Antibody replacements against a DUF86 domain-containing protein

The target was a DUF86 domain-containing protein from the Bacteroidota/Chlorobiota group. Its site was mostly helical, with a hydrophobic patch and several charged side chains, many of them acidic.

Target sequence: MSKRKPDVYLQDILESIKHIQTFLDGVSENEFYKNVEKQDAVLRRLEIIGEAVKHLPEEIRENHPDIPWRQIAGIRDIIIHEYFGVTLEMIWVVTTEDILDLKTKVEELIKSNH

Starting antibody Fv: VH: QVQLVQSGAEVKKPGESVKVSCKASGYNFEYSSMHWVRQAPGQGLEWMGWIIAYLEKTQYNEKFKGRVTITADKSTSTAYMELSSLRSEDTAVYYCARGGLGFGYWGQGTTVTVSS VL: DIQMTQSPSSLSASVGDRVTITCKASQNIYDELAWYQQKPGKAPKLLISSASTLQSGVPSRFSGSGSGTDFTLTISSLQPEDFATYFCQQDSLSPSTFGQGTKVEIK

Folding the sequences together gives this model.
Amino acid sequence: MSKRKPDVYLQDILESIKHIQTFLDGVSENEFYKNVEKQDAVLRRLEIIGEAVKHLPEEIRENHPDIPWRQIAGIRDIIIHEYFGVTLEMIWVVTTEDILDLKTKVEELIKSNH
Amino acid sequence: QVQLVQSGAEVKKPGESVKVSCKASGYNFEYSSMHWVRQAPGQGLEWMGWIIAYLEKTQYNEKFKGRVTITADKSTSTAYMELSSLRSEDTAVYYCARGGLGFGYWGQGTTVTVSS
Amino acid sequence: DIQMTQSPSSLSASVGDRVTITCKASQNIYDELAWYQQKPGKAPKLLISSASTLQSGVPSRFSGSGSGTDFTLTISSLQPEDFATYFCQQDSLSPSTFGQGTKVEIK
């Protein structure tokens, strides 16, 4: 079955979220702050998610206004202006709270397209 | 240089609301958490909640049962804390503080007095 | 909610004394504890984060130790400017909570 352009981006988002969950499995917030390798891995996946969100049809984003699409898409640029420690706090909140909501929505969108 | 400058003292009656401002400078306001902490006279510190302006996300101490609202204005780098349905026991000094691994920067405090 | 219990509530000490303040959490908070100093009419000042990390500009006579539920702030040789109230804070689980404070007074 060939994938449509939106389906590819939805799968990229879902896969990247699953990787973040694997990276943070059993990891406390304090451990995350101390582990540069995990920080870099999570940030890389958030960048992939942000790029994929930018390619989703605007209709998908408009139909689901409860998802913070703009903030997710822009997370990569925050790193350039980061205040050490505080930026990691925001990343932790995004990865432990907002990403879960996004995962649920993406799973629903993928399911309804099949 | 990080600075947090709060609005001036307020005198209120029970049942009214108060809105305290905290203007931040010297760091990336919208990407950092801003916390609100109060201290009643002669008492300890009580955490009220936080906001991360970029995420438009807040978290509140449920002890206040929806009486506290924390907002931010990214264009002015200013956070606000509004406490409604004031009671005499809400008399306290209210602080804003920048979040992190501990609160390294605090506003000067805003005294709110609630008396009938 | 996680309760933070400080001991003692107050103490009297002389310049040069070693002062120890303890903080006990009602459940495991790992090392996610901070210590603050507060002088009358002033905002709290962060001394130590992550249980033992001394903040920039804080004198080395201050140290913190502990993990899990039991934490200690030590002032190795008390100075005149150290007479203040000290608070611990956990930020491991929402809501963040503070100890009730320990007032260090001049003898």

Every structure and binding effect described here came from computer prediction, and none was measured. Antibody residues are marked HC (heavy chain) or LC (light chain), and unmarked residues belong to the target. Numbering is sequential along each chain.

In the starting model, CDR-H2 covered M90, V93 and V94, HC S33 hydrogen-bonded to E89, and CDR-L1 met N30 and K34. Each trial was built on the best design so far and compared with it.

1. HC E56Q + LC E32Y gave a much poorer predicted binder and was dropped. HC E56 had formed a salt bridge with R70, and LC E32 had hydrogen-bonded to the backbone of N30. The variant could not be placed reliably, so a lost charge pair and crowding by the tyrosine ring were only possible explanations.

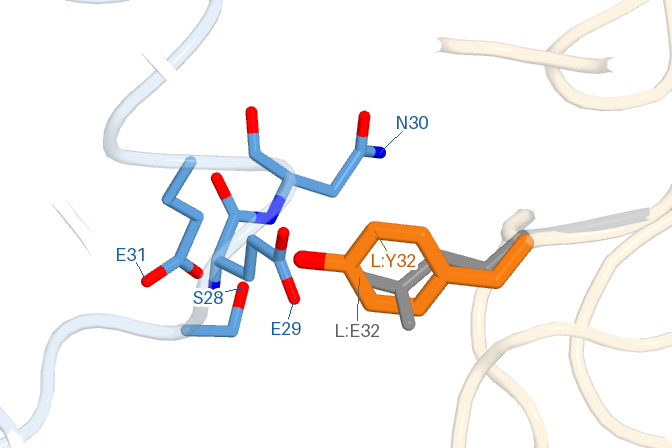
LC E32Y laid onto the earlier pose, with the old side chain gray, the new one orange, and target S28, E29, N30 and E31 blue. In every panel, a dashed line is a polar contact in that particular model; the description keeps to bonds found in a majority of the models.

2. HC L101M + LC P95S strengthened predicted binding. In CDR-H3, leucine had rested against Y33, whereas the longer, more flexible methionine reached K34 as well. LC position 95 made no lasting contact before or after. Elsewhere, HC S33 and HC G100 gained backbone hydrogen bonds to E89, and LC Y30 settled against S28. Either replacement could have contributed, and both were carried forward.

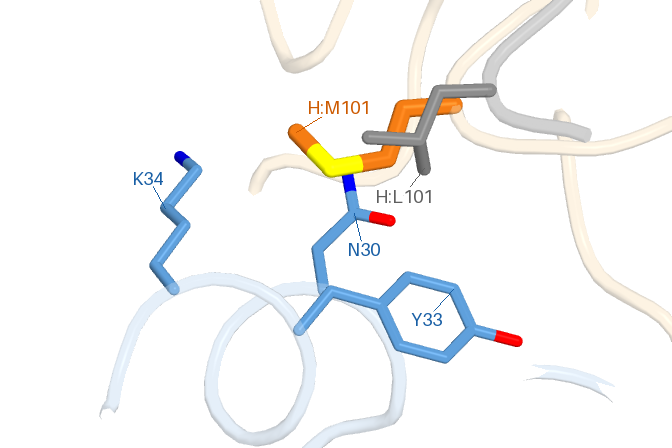
HC L101M beside target N30, Y33 and K34.

3. HC S33T + HC L55Q brought a large predicted loss and was discarded. HC S33 had held E89 through both backbone and side chain, while HC L55 had lain against M90, V93 and V94. No dependable pose emerged, but threonine's extra methyl may have crowded E89, and polar glutamine was probably ill suited to the hydrophobic patch.

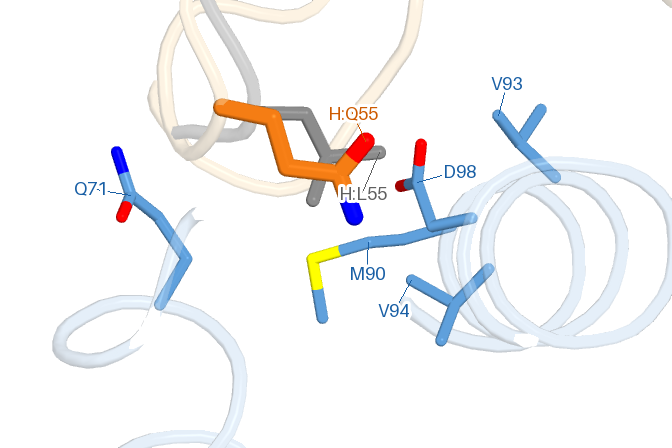
HC L55Q laid onto the earlier pose, among target Q71, M90, V93 and V94.

4. HC W50M + LC S92K was inferior by the score and was not kept. Methionine lost the tryptophan's packing against V93. In CDR-L3, lysine only grazed E29, to which serine had hydrogen-bonded, so an opposite charge nearby did not guarantee a salt bridge. Contacts from HC N28 and HC Y31 to E82 also disappeared, as did the bond from LC E32 to N30.

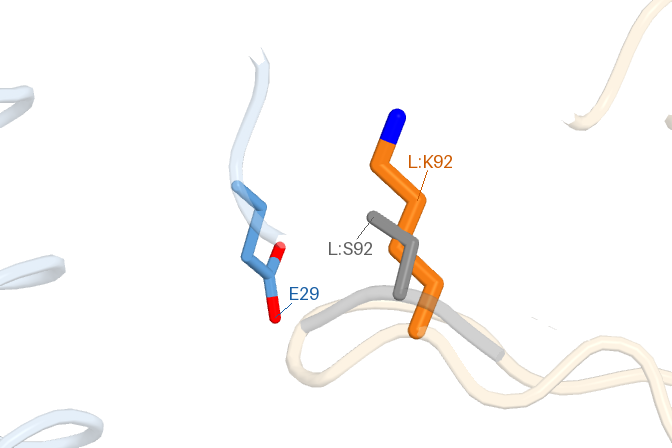
LC S92K beside target E29.

5. HC Y54R + HC G100D was predicted to destabilize the complex greatly and was rejected. HC Y54 had bonded to the backbone of Q71 and lain against Q71, I78 and M90, while the backbone of HC G100 had bonded to E89. With no trustworthy pose, the cause remained an inference: arginine brought charge to a largely nonpolar surface, and aspartate may have repelled E89.

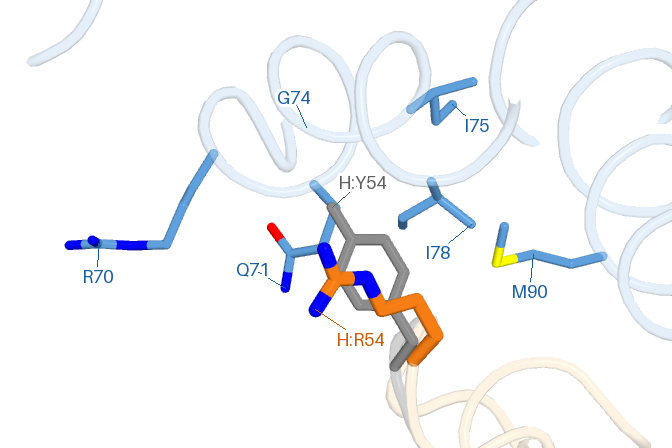
HC Y54R laid onto the earlier pose, near target R70, Q71, I78 and M90.

6. HC G100L + LC S94I produced a predicted gain. Glycine had offered E89 a backbone hydrogen bond, whereas leucine nestled against Y33, L88 and E89, plausibly filling empty space beside CDR-H3. Neighbouring HC M101 added contact with N30. LC I94 just brushed E29, where serine had made no stable contact. The contacts pointed toward the leucine, but its effect was not isolated, and both replacements were carried forward.

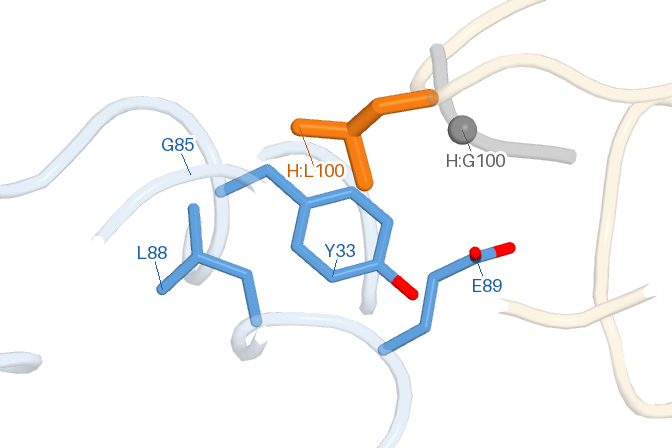
HC G100L among target Y33, G85, L88 and E89.

7. HC S32H + LC S92T weakened predicted binding and was set aside. Histidine leaned on V86, which serine had only skimmed, but threonine lost the hydrogen bond from LC S92 to E29, and HC M101 left N30. New bonds from HC E56 to R70 and from the HC L100 backbone to E89 evidently did not compensate.

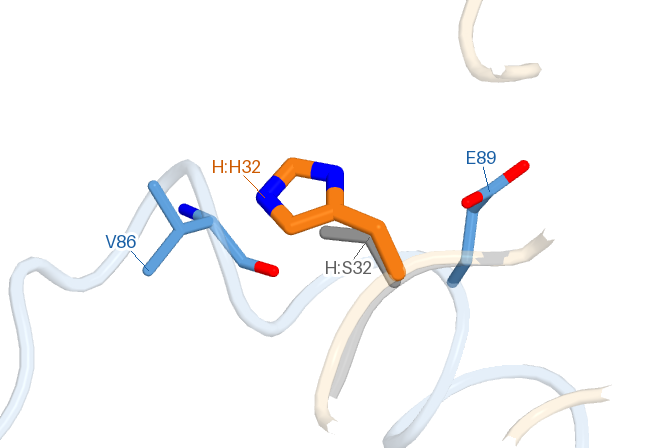
HC S32H beside target V86 and E89.

8. LC Y30N + LC S92T left predicted binding about the same, so the best design so far stood. Asparagine kept only a trace of the tyrosine's contact with S28, and threonine again gave up the bond to E29. Neither contact seemed essential, which cast suspicion on HC S32H in the previous trial.

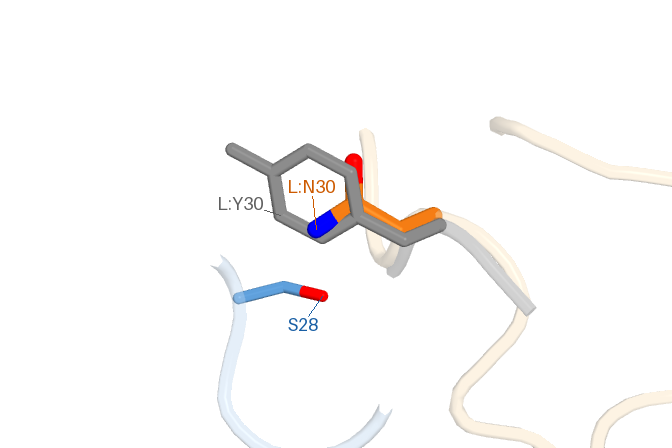
LC Y30N beside target S28.

9. HC S33L + LC Y30L was far inferior by the score and was dropped. The old residues had bonded to E89 and rested on S28, respectively, and the variant had no reliable pose. Since the LC Y30 ring had seemed dispensable in trial 8, the likelier cause was HC S33L, which put a bulky hydrocarbon in place of a hydroxyl that had bonded to a carboxylate.

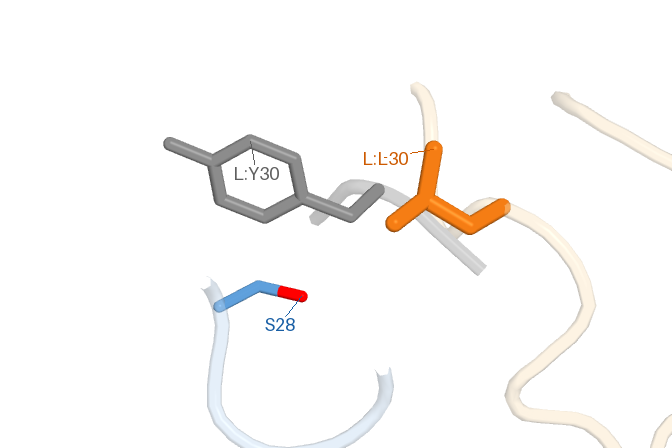
LC Y30L beside target S28.

10. HC Y31F + HC G99E made predicted binding much weaker and was discarded. HC Y31 had covered I78, E82 and M90, and HC G99 had lain just within reach of E89. The new contacts could not be established. Phenylalanine removed only a hydroxyl, whereas glutamate added bulk and negative charge near E89, making it the more plausible culprit.

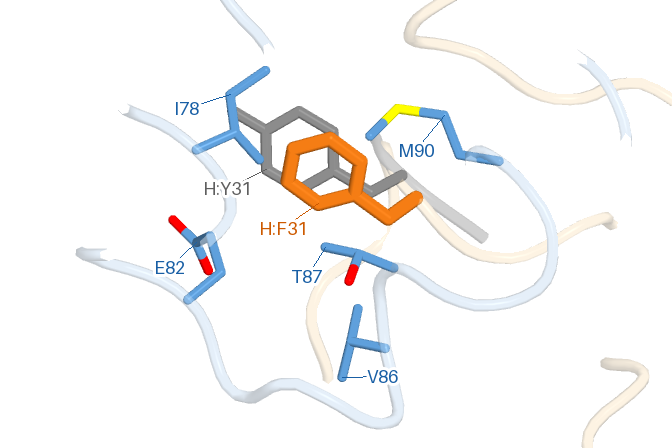
HC Y31F laid onto the earlier pose, near target I78, E82, V86 and M90.

11. HC S33R + HC Y54D gave a far poorer predicted binder and was not kept. No credible pose was found. Arginine could in principle pair with E89, but may have been too long for the space where serine had bonded. Aspartate, meanwhile, lacked the aromatic surface that HC Y54 had presented to Q71, I78 and M90.

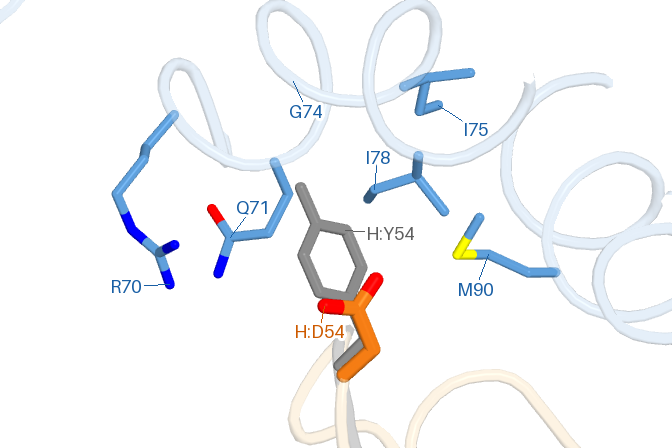
HC Y54D laid onto the earlier pose, near target Q71, G74, I78 and M90.

12. HC W50M + LC Y30G led to a large predicted loss and was rejected. Methionine again failed to hold V93, and glycine gave up S28. LC E32 also lost its bonds to the backbones of E29 and N30, and LC L93 its packing against E29. Glycine may have loosened CDR-L1, compounding the removal of the tryptophan.

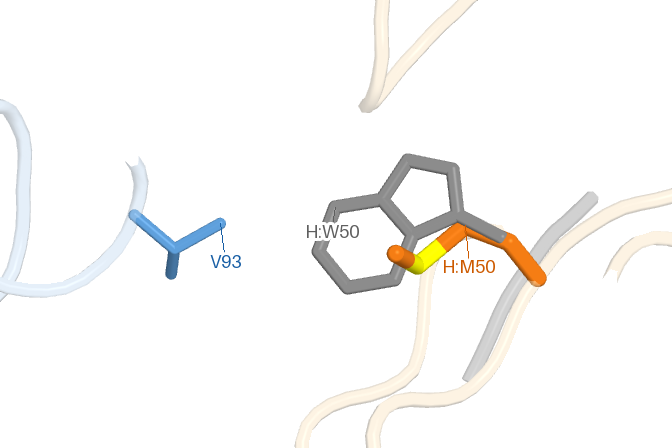
HC W50M beside target V93.

13. HC S33D + HC G99K was predicted to destabilize the complex severely and was dropped. Both positions had faced E89, the serine bonding to it and the glycine scarcely reaching it. The variant's placement was uncertain, but aspartate probably repelled E89, and lysine may have found no room despite its complementary charge.

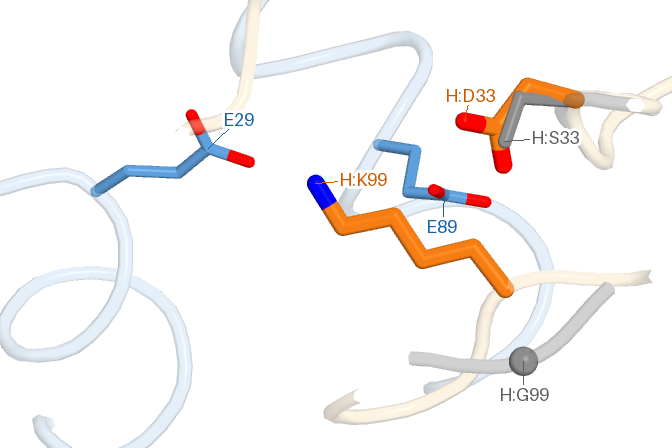
HC S33D + HC G99K laid onto the earlier pose, with target E29 and E89.

14. LC D31Q + LC L93H was far inferior by the score and was set aside. LC D31 had hydrogen-bonded to N30 and formed a salt bridge with K34, whereas neutral glutamine merely brushed N30. Histidine kept the leucine's contacts with E29 and E89 and added a hydrogen bond to E29, though LC S92 lost its own. HC R98 also gained a salt bridge with E89. Losing the aspartate's network probably outweighed these additions.

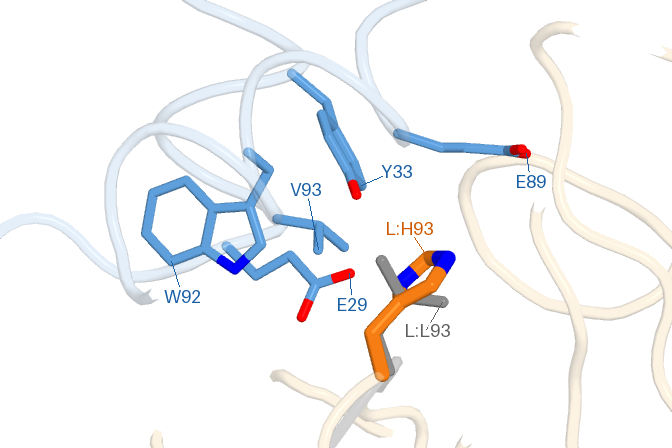
LC L93H among target E29, Y33, E89 and W92.

15. HC K57Y + LC S92R sharply weakened predicted binding and was discarded. Tyrosine preserved the lysine's contact with V93 but could not replace its salt bridges to E97 and D98. Arginine hardly reached E29, the serine's hydrogen-bond partner. That bond had seemed expendable in trial 8, so the missing lysine charge was the likelier cause, although arginine's bulk may also have mattered.

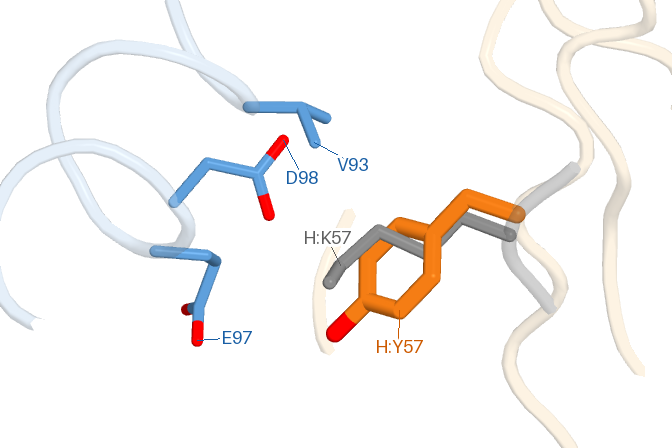
HC K57Y beside target V93, E97 and D98.

16. LC Y30N + LC D91K was superior by the score, and both replacements were carried forward. In CDR-L3, aspartate had made no lasting contact, whereas lysine formed a salt bridge with E89. Asparagine only grazed S28, where tyrosine had packed. HC N28 gained packing against E82, while LC E32 and LC S92 lost hydrogen bonds around E29 and N30. Because LC Y30N had belonged to a neutral pair in trial 8, the charge reversal probably explained the gain, though it was never tried alone.

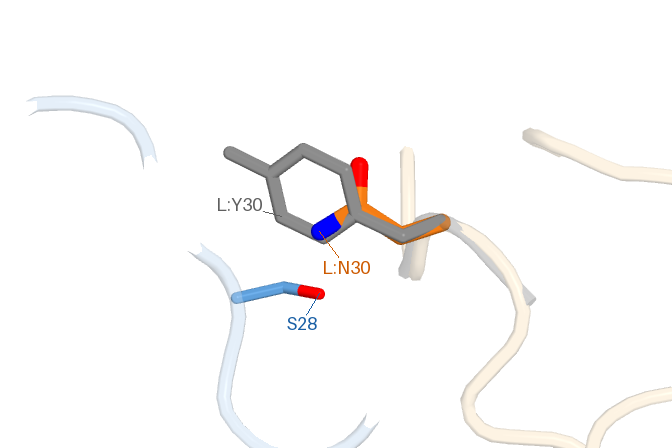
LC Y30N next to target S28.

17. HC E56S + HC K57G resulted in a predicted loss and was not kept. HC E56 had only skimmed R70 and Q71, but HC K57 had engaged V93, E97 and D98, and neither new residue held the target. An unfavorable approach between HC K74 and the like-charged R70 disappeared, apparently too little to offset the lost salt bridges.

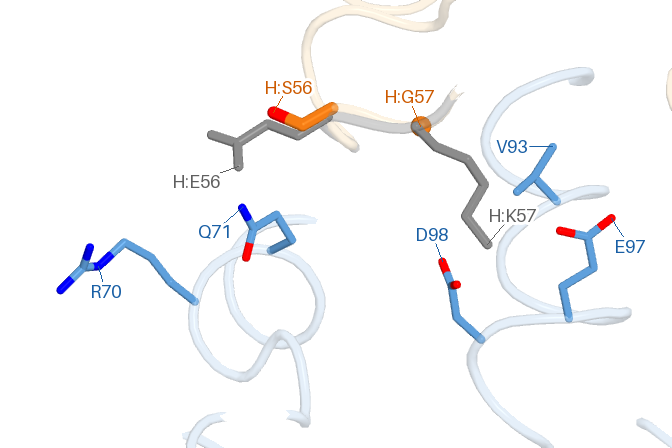
HC E56S + HC K57G with target R70, Q71, V93, E97 and D98.

18. HC Y54N + LC D31Y was a much poorer predicted binder and was rejected. Asparagine retained only a glancing contact with M90, losing the tyrosine's hold on Q71 and I78. In CDR-L1, the new tyrosine scarcely met N30 and made no salt bridge with K34. HC N28 also lost its packing against E82. Separate parts of the interface suffered together, so their shares could not be told apart.

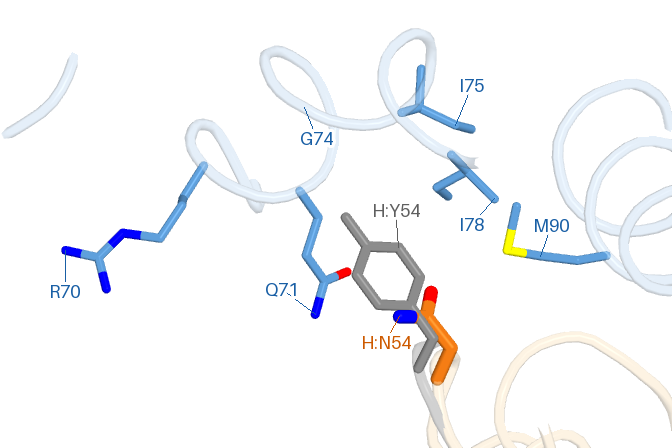
HC Y54N near target Q71, G74, I78 and M90.

The overall best design came from trial 16 and carried HC G100L + HC L101M + LC Y30N + LC D91K + LC S94I + LC P95S. Its predicted binding was far stronger than that of the start, and its interface was modelled with confidence.

Final sequence: VH: QVQLVQSGAEVKKPGESVKVSCKASGYNFEYSSMHWVRQAPGQGLEWMGWIIAYLEKTQYNEKFKGRVTITADKSTSTAYMELSSLRSEDTAVYYCARGLMGFGYWGQGTTVTVSS VL: DIQMTQSPSSLSASVGDRVTITCKASQNINDELAWYQQKPGKAPKLLISSASTLQSGVPSRFSGSGSGTDFTLTISSLQPEDFATYFCQQKSLISSTFGQGTKVEIK

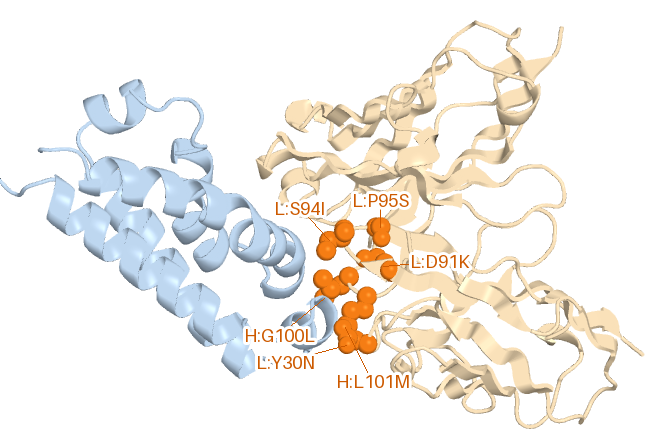
The whole final complex, with the target pale blue, the binder pale orange, and side chains that differ from the start as orange spheres.

The predictions favored a binder that surrounded target E89 with complementary partners: a small hydrogen-bonding serine at HC 33, a positive lysine at LC 91 and a leucine at HC 100. That leucine and a flexible methionine at HC 101 also covered Y33. Across I78, M90, V93 and V94, they favored aromatic or aliphatic side chains, as in HC Y31, HC W50, HC Y54 and HC L55. They also favored matched charges, with HC K57 facing E97 and D98, and LC D31 facing K34 while bonding to N30. LC positions 30 and 92 appeared to tolerate asparagine and threonine, respectively.

Because replacements came in pairs, these preferences remained inferences. The predictions argued against adding acidic residues near E89, enlarging HC S33 or HC G99, putting charged or small polar groups on the hydrophobic patch, and giving up the salt bridges of HC K57 or LC D31.